Reading a nanobody interface one trial at a time: a VHH against an ANTAR domain-containing protein

The target is an ANTAR domain-containing protein from Geodermatophilaceae, possibly shown as a single domain. The binder is a nanobody of 122 residues, and both chains are numbered sequentially, so nanobody positions may differ from standard antibody schemes. Everything said here about structure and binding comes from computed predictions, not from measurements.

Target sequence: MESSKRWVVTSDGHRDLAQVAADLTVRGFTTEQLLDQIGVVIGTAPDDALGRLRKVSGVADVSPETQIDIGPPDAPTTW

Starting nanobody sequence: QVQLVESGGGVVQAGGSLRLSCAASGSSFLMYVVAWYRQAPGNVRRLVAAILVRYGIINYEDSVRGRFTISRDNAENTVSLQMNSLKPEDTAIYYCNVKDTSLPMSEQYDSWGQGTQVTVSS

Predicted starting complex, target first:
């Protein structure tokens, strides 16, 4: 049984982000936020979908939300 | 509704620097996408830089990458745009924009500042 995690999907900027999100949905992604201005889709998918999500045209990166999370409260986050 | 206060515009010679600030009222600051747009005369308003405040995820327009730096100030609920190595083609009205991602996607809307003029003379 796969548990779903929250993923942060970064677009390469060459496709309409809504189209990227639609293609992710076909591959097991559930969109929670579609953030055009930063080229990011946030949502959930099981771990075994990761390889399929990374192959969607226009996707530059798929990272678990926990890897993006949290420097000290007052510091900018770097990746 | 988010109220935005922009500051920091002005006139500067090419090669100079300016720092724009956008103070955003509201309890959901961490859930904001804060963006700077600019509009030159006769052109459409275009994205310059944006930050998802909670995660510090940043996007820049290619022509400003390496020259402009967007940052957040946790203590002041403020997002700033440091503009270095300014060129005459950076001349525009700069607008702060906020989208509150604590709202469901269907209820999200853009809030805009009044704009601040940046003029870069050669």

The starting design sits on a largely greasy patch of the target with a polar rim. From CDR1, V33 rests against target L35 and Q37. From CDR2, L52 covers L35 and I38, I57 covers I38 and V40, Y55 reaches E65 and I68, and the N59 side chain hydrogen-bonds the backbone of Q37. CDR3 adds N97 on Q37, Q108 on Q33, and M105 over E32, Q33 and L34. This design is the first template. Each trial swaps residues in the current template, and the swaps are kept only if predicted binding improves.

Trial 1. The swaps are I57->E/M105->H. In the template, I57 in CDR2 lies against target I38 and V40, while M105 in CDR3 covers E32, Q33 and L34. In this binder, I57->E/M105->H sharply reduces predicted binding, so the template stays. Neither new side chain can be placed reliably. A likely reason is that glutamate brings a negative charge to a greasy spot, though the histidine may share the blame.

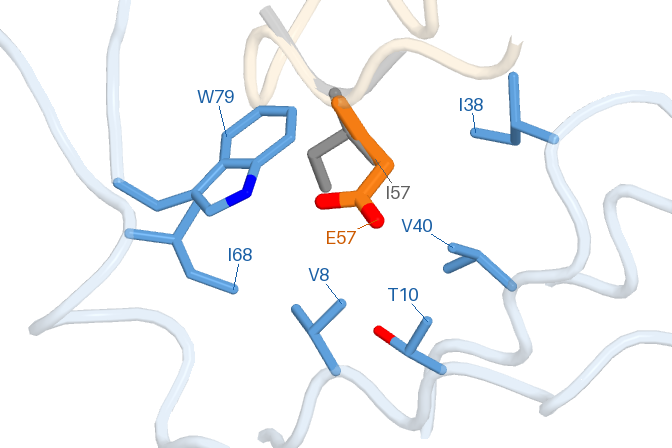
Close-up of I57->E, with the old side chain in gray, the new one in orange and target residues V8, T10, I38, V40, I68 and W79 in blue. In every panel, a dashed line is a polar contact in that particular model; only those that persist from model to model count as bonds in the text.

Trial 2. The swaps are I51->F/G56->Y/M105->N. I51 only grazes target I38, G56 lies at the edge near W79, and M105 again covers E32, Q33 and L34. Note re I51->F/G56->Y/M105->N: the trio is predicted to weaken affinity for the target, and the template is unchanged. No dependable placement emerges for any of the three. Asparagine is smaller and more polar than methionine, which may cost contact with L34, but the two bulkier CDR2 residues could matter as much.

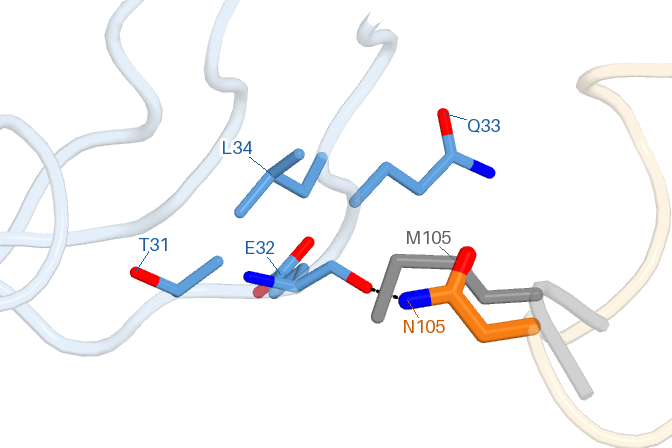
Close-up of M105->N beside target residues T31, E32, Q33 and L34.

Trial 3. The swaps are N59->I/K99->N. N59 in CDR2 hydrogen-bonds the backbone of target Q37 and touches I38; K99 in CDR3 has only slight contact with Q37. Predicted binding of the target by this binder after N59->I/K99->N deteriorates badly, and the template stands. The new contacts are unresolved. Isoleucine cannot make a side-chain hydrogen bond, so losing the link to Q37 is a plausible cause, with K99->N not ruled out.

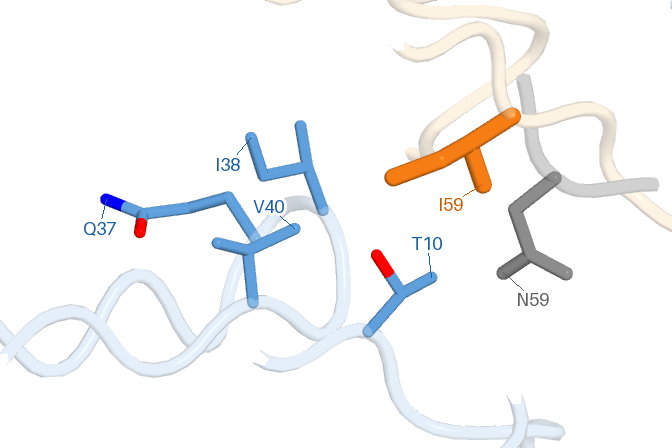
Close-up of N59->I beside target residues T10, Q37, I38 and V40.

Trial 4. The swaps are L52->I/N97->F/D110->S. L52 in CDR2 sits on target L35 and I38, N97 in CDR3 hydrogen-bonds Q37, and D110 lies loosely near Q37. L52->I/N97->F/D110->S is predicted to weaken binding to the target by a wide margin; the template is kept. The model gives no trustworthy position for the new side chains. Phenylalanine cannot replace the side-chain hydrogen bond of N97, which may explain part of the loss.

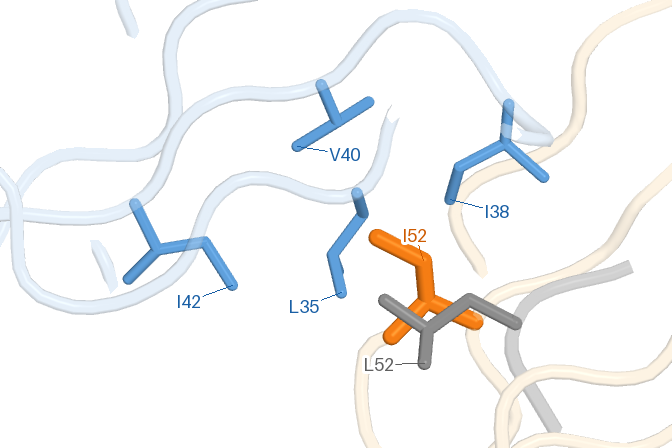
Close-up of L52->I beside target residues L35, I38, V40 and I42.

Trial 5. The swaps are I51->W/G56->Y. Both positions are in CDR2 and make only marginal contact, I51 with target I38 and G56 with W79. Engineered into the template, the I51->W/G56->Y pair is predicted to loosen binding to the target, so it is dropped. Again the placement is uncertain. Two large aromatic rings replace smaller residues here, and crowding is a reasonable guess, but the contacts cannot confirm it.

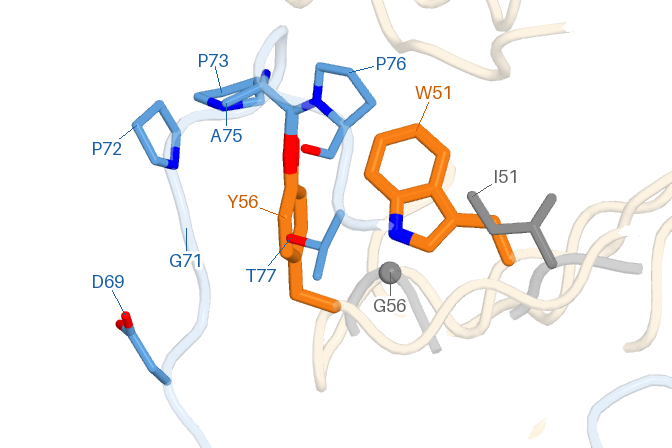
Close-up of I51->W and G56->Y beside target residues D69, G71, P72, P73, A75, P76 and T77.

Trial 6. The swaps are Y55->L/N59->R. Y55 in CDR2 hydrogen-bonds target E65 and lies over E65 and I68; N59 hydrogen-bonds the backbone of Q37 and touches I38. In this binder, Y55->L/N59->R is predicted to boost binding, and the double swap becomes the new template. L55 keeps I68 but gives up E65, while the R59 side chain hydrogen-bonds the backbone of both D36 and Q37 and stays on I38. The longer, polar arginine may help by reaching further, though the two swaps are not separated.

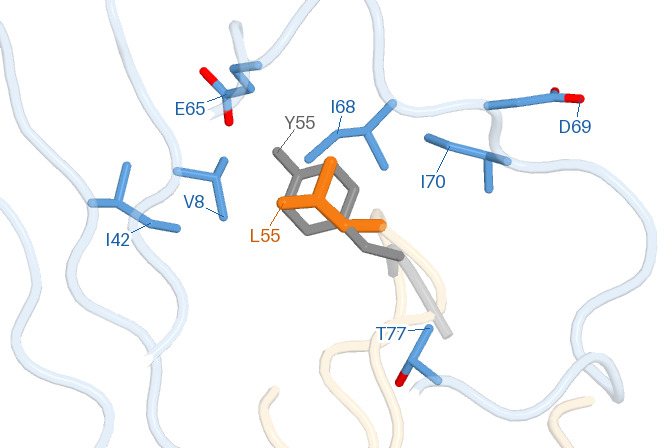
Close-up of Y55->L beside target residues V8, I42, E65, I68, D69, I70 and T77.

Trial 7. The swaps are V33->T/R54->T/R59->K. In the current template, V33 touches target L35 and Q37, R54 in CDR2 forms a salt bridge with E65, and R59 holds the backbone of D36 and Q37. Note re V33->T/R54->T/R59->K: the set is predicted to weaken affinity for the target severely, and the template remains. No new contact can be read with confidence. Threonine carries no charge, so the salt bridge to E65 cannot form, a probable but not isolated cause.

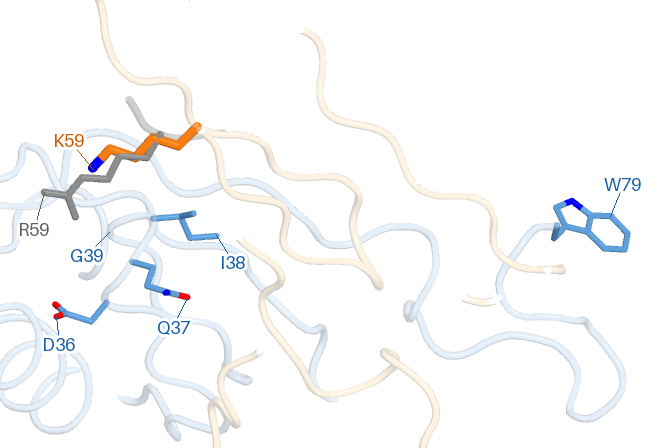
Close-up of R59->K beside target residues D36, Q37, I38, G39 and W79.

Trial 8. The swaps are R59->L/N97->Q. R59 hydrogen-bonds the backbone of target D36 and Q37 and covers I38; N97 hydrogen-bonds Q37. Predicted binding of the target by this binder after R59->L/N97->Q deteriorates, and the template holds. L59 retains only I38, whereas Q97 keeps its hydrogen bond and also rests on Q37. Elsewhere, Y37 loses its hydrogen bond to Q37 and M105 leaves L34. The lost polar contacts offer a plausible explanation.

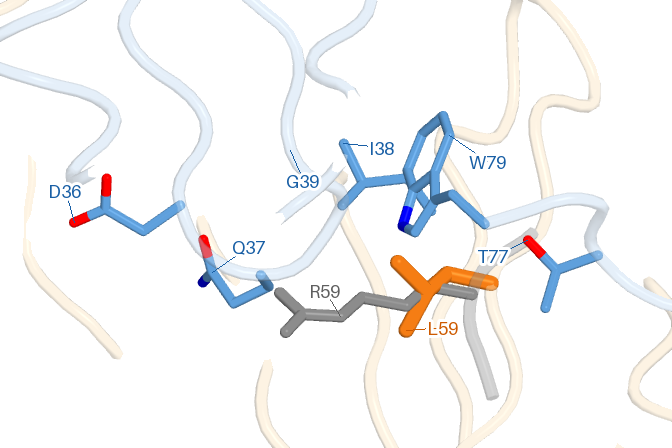
Close-up of R59->L, tried with N97->Q, beside target residues D36, Q37, I38, G39, T77 and W79.

Trial 9. The swaps are R59->L/L103->T. R59 makes the same backbone hydrogen bonds to target D36 and Q37, and L103 in CDR3 comes only lightly against Q33. R59->L/L103->T is predicted to weaken binding to the target greatly, leaving the template in place. The new side chains have no reliable placement. Leucine cannot hydrogen-bond through its side chain, which fits the loss, though the contribution of L103->T is unknown.

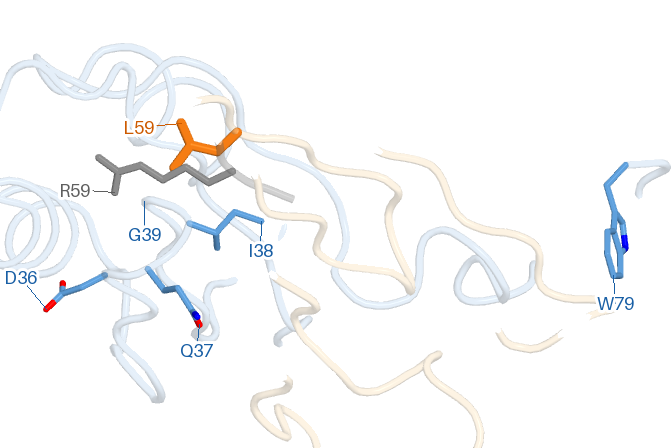
Close-up of R59->L, tried with L103->T, beside target residues D36, Q37, I38, G39 and W79.

Trial 10. The swaps are I57->L/Q108->D/D110->H. I57 covers target I38, Q108 in CDR3 hydrogen-bonds Q33, and D110 has a faint contact with Q37. Engineered into the template, the I57->L/Q108->D/D110->H set is predicted to loosen binding to the target, and it is not kept. L57 has only light contact with V8, I38 and V40, D108 and H110 hold nothing steadily, and M105 leaves L34. The missing Q108 hydrogen bond is one likely factor among several.

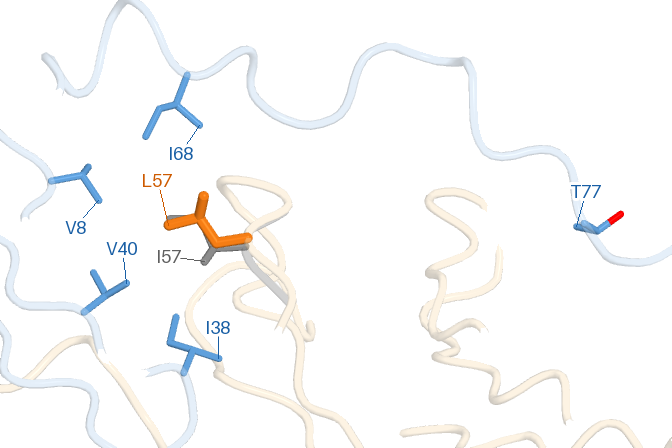
Close-up of I57->L beside target residues V8, I38, V40, I68 and T77.

Trial 11. The swaps are R54->H/L103->D. R54 forms a salt bridge with target E65, and L103 lightly meets Q33. In this binder, R54->H/L103->D sharply reduces predicted binding; the template is retained. H54 merely skims E65 and I68, and D103 finds no lasting partner. L55 gains V8 and P104 gains Q33, but A50 loses Q37, L52 loses I38 and M105 loses Q33. Losing the salt bridge probably contributes, alongside the new negative charge at 103.

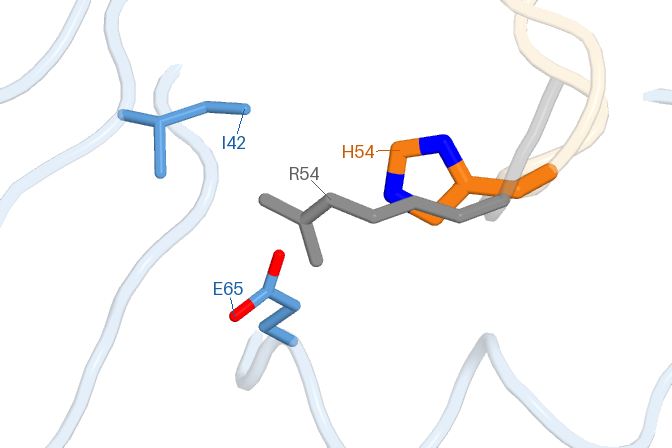
Close-up of R54->H beside target residues I42 and E65.

Trial 12. The swaps are R59->N/K99->I. R59 hydrogen-bonds the backbone of target D36 and Q37 and covers I38, while K99 just reaches Q37. Note re R59->N/K99->I: the pair is predicted to leave affinity for the target about as it is, so the template is not replaced. N59 keeps the backbone hydrogen bond to Q37 and the contact with I38, losing only D36; I99 remains a light neighbor of Q37. Asparagine apparently preserves enough of the polar link.

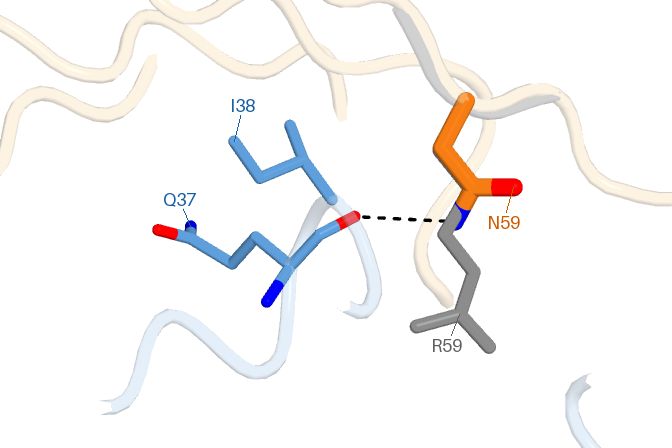
Close-up of R59->N, with the old binder laid onto the new pose, beside target residues Q37 and I38.

Trial 13. The swaps are S28->G/L55->F/R59->N. S28 in CDR1 has no steady contact with the target, L55 sits on target I68, and R59 holds the backbone of D36 and Q37. Predicted binding of the target by this binder after S28->G/L55->F/R59->N deteriorates, and the template stays. F55 moves onto V8 and E65, N59 keeps Q37 and I38, L47 gains Q37, and the backbone of L103 hydrogen-bonds Q33. These contacts do not explain the loss.

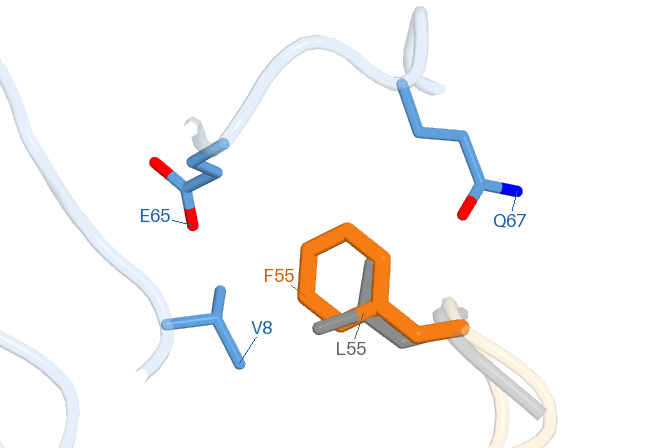
Close-up of L55->F, with the old binder laid onto the new pose, beside target residues V8, E65 and Q67.

Trial 14. The swaps are G56->L/R59->N/N97->G. G56 has no firm contact, R59 holds the backbone of target D36 and Q37, and N97 hydrogen-bonds Q37. G56->L/R59->N/N97->G is predicted to weaken binding to the target, and the template is unchanged. L56 only brushes T77, N59 keeps Q37 and I38, and G97 touches nothing steadily; Y37 also loses its hydrogen bond to Q37. Glycine has no side chain to offer Q37, a likely part of the cost.

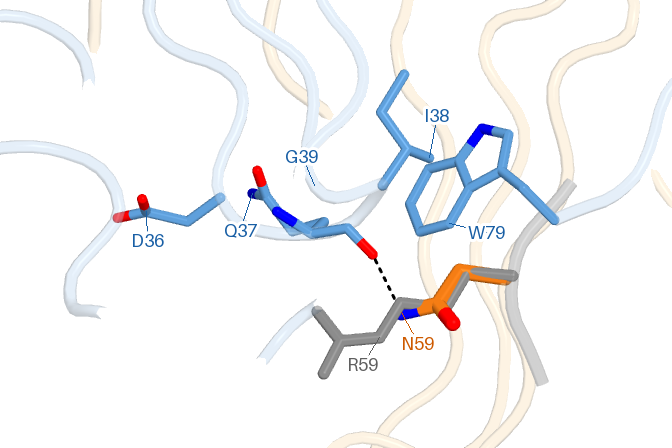
Close-up of R59->N, tried with G56->L and N97->G, beside target residues D36, Q37, I38, G39 and W79.

Trial 15. The swaps are L52->F/I57->L/K99->R. L52 and I57 both cover target I38, and K99 has slight contact with Q37. Engineered into the template, the L52->F/I57->L/K99->R set is predicted to tighten binding to the target, and it becomes the new template. F52 lies on L35 and I42, L57 on I38 and I68, R99 on Q37, and V33 gains I38. In exchange, R59 loses D36, the backbone of T101 loses its hydrogen bond to Q33, and M105 loses Q33. Broader greasy contact may outweigh these losses, but no single swap earns the credit.

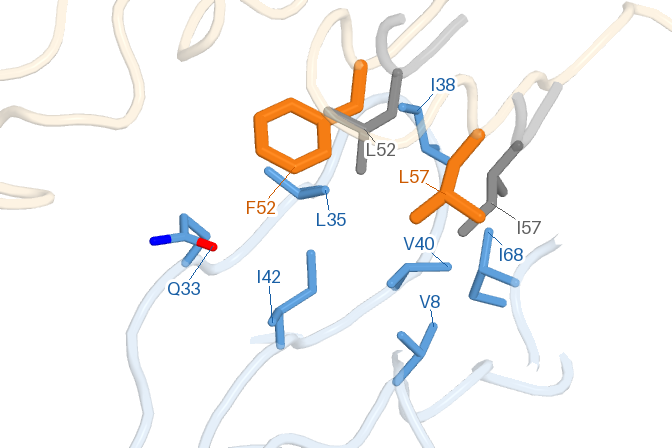
Close-up of L52->F and I57->L beside target residues V8, Q33, L35, I38, V40, I42 and I68.

Trial 16. The swaps are I51->L/R99->Y. I51 lightly touches target I38, and R99 rests on Q37. In this binder, I51->L/R99->Y sharply reduces predicted binding, so the template stands. Y99 hydrogen-bonds Q33 and covers L35, and F52, R59 and the L103 backbone also gain contacts. But the whole pose shifts: V33 leaves I38, Y37 loses its hydrogen bond to Q37, and L57 leaves I68. The new contacts may not repay those losses.

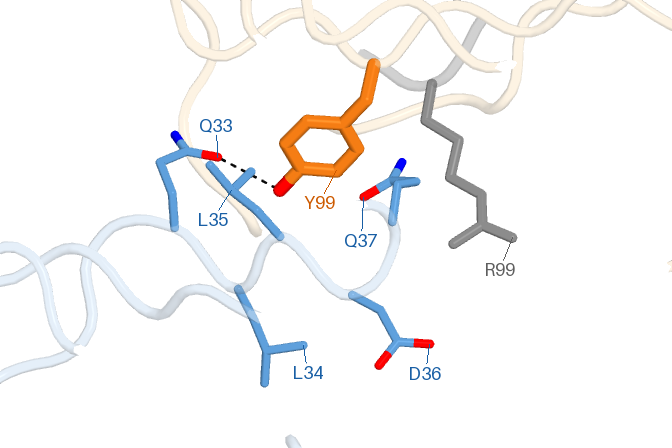
Close-up of R99->Y beside target residues Q33, L34, L35, D36 and Q37.

The overall best is the design from trial 15, carrying Y55->L, N59->R, L52->F, I57->L and K99->R. It is predicted to bind far better than the starting design, with moderate confidence in its interface.

Final nanobody sequence: QVQLVESGGGVVQAGGSLRLSCAASGSSFLMYVVAWYRQAPGNVRRLVAAIFVRLGLIRYEDSVRGRFTISRDNAENTVSLQMNSLKPEDTAIYYCNVRDTSLPMSEQYDSWGQGTQVTVSS

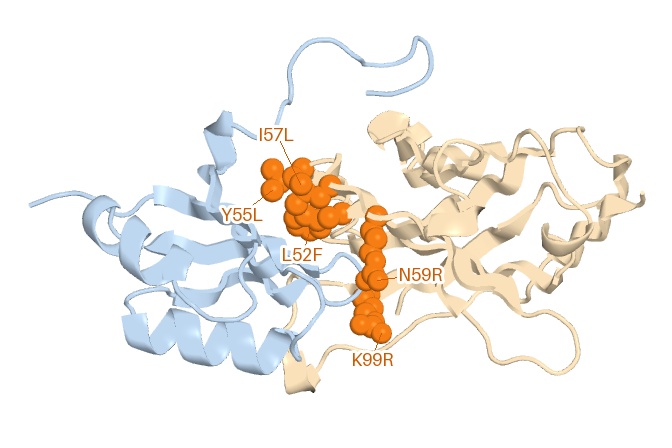
The whole final complex, with the target in pale blue, the binder in pale orange and the side chains that differ from the start as orange spheres.

What does this target want from a binder? The predictions favor a greasy CDR2 center framed by polar contacts. At 52 and 57, large nonpolar side chains suit target L35, I38, I42 and I68: phenylalanine at 52 and leucine at 57 belong to the best design, though leucine at 57 also appears in a losing set, and glutamate there is best avoided. At 55, leucine is in both improved templates, while phenylalanine appears only in a weaker combination.

Position 59 favors a side chain that can hydrogen-bond the backbone of Q37. Arginine and asparagine both do so, while isoleucine and leucine appear only in losing sets. Keep arginine at 54, where its charge can pair with E65; it also sits near target R6, so the spot is not ideal. In CDR3, keep N97 for Q37 and M105 for L34, since every set that changes either is predicted to be worse. Arginine at 99 belongs to the best design, and tyrosine there comes with a shifted pose. Finally, be wary of bulk at 51 and 56: every set changing them loses, although none tests either position alone.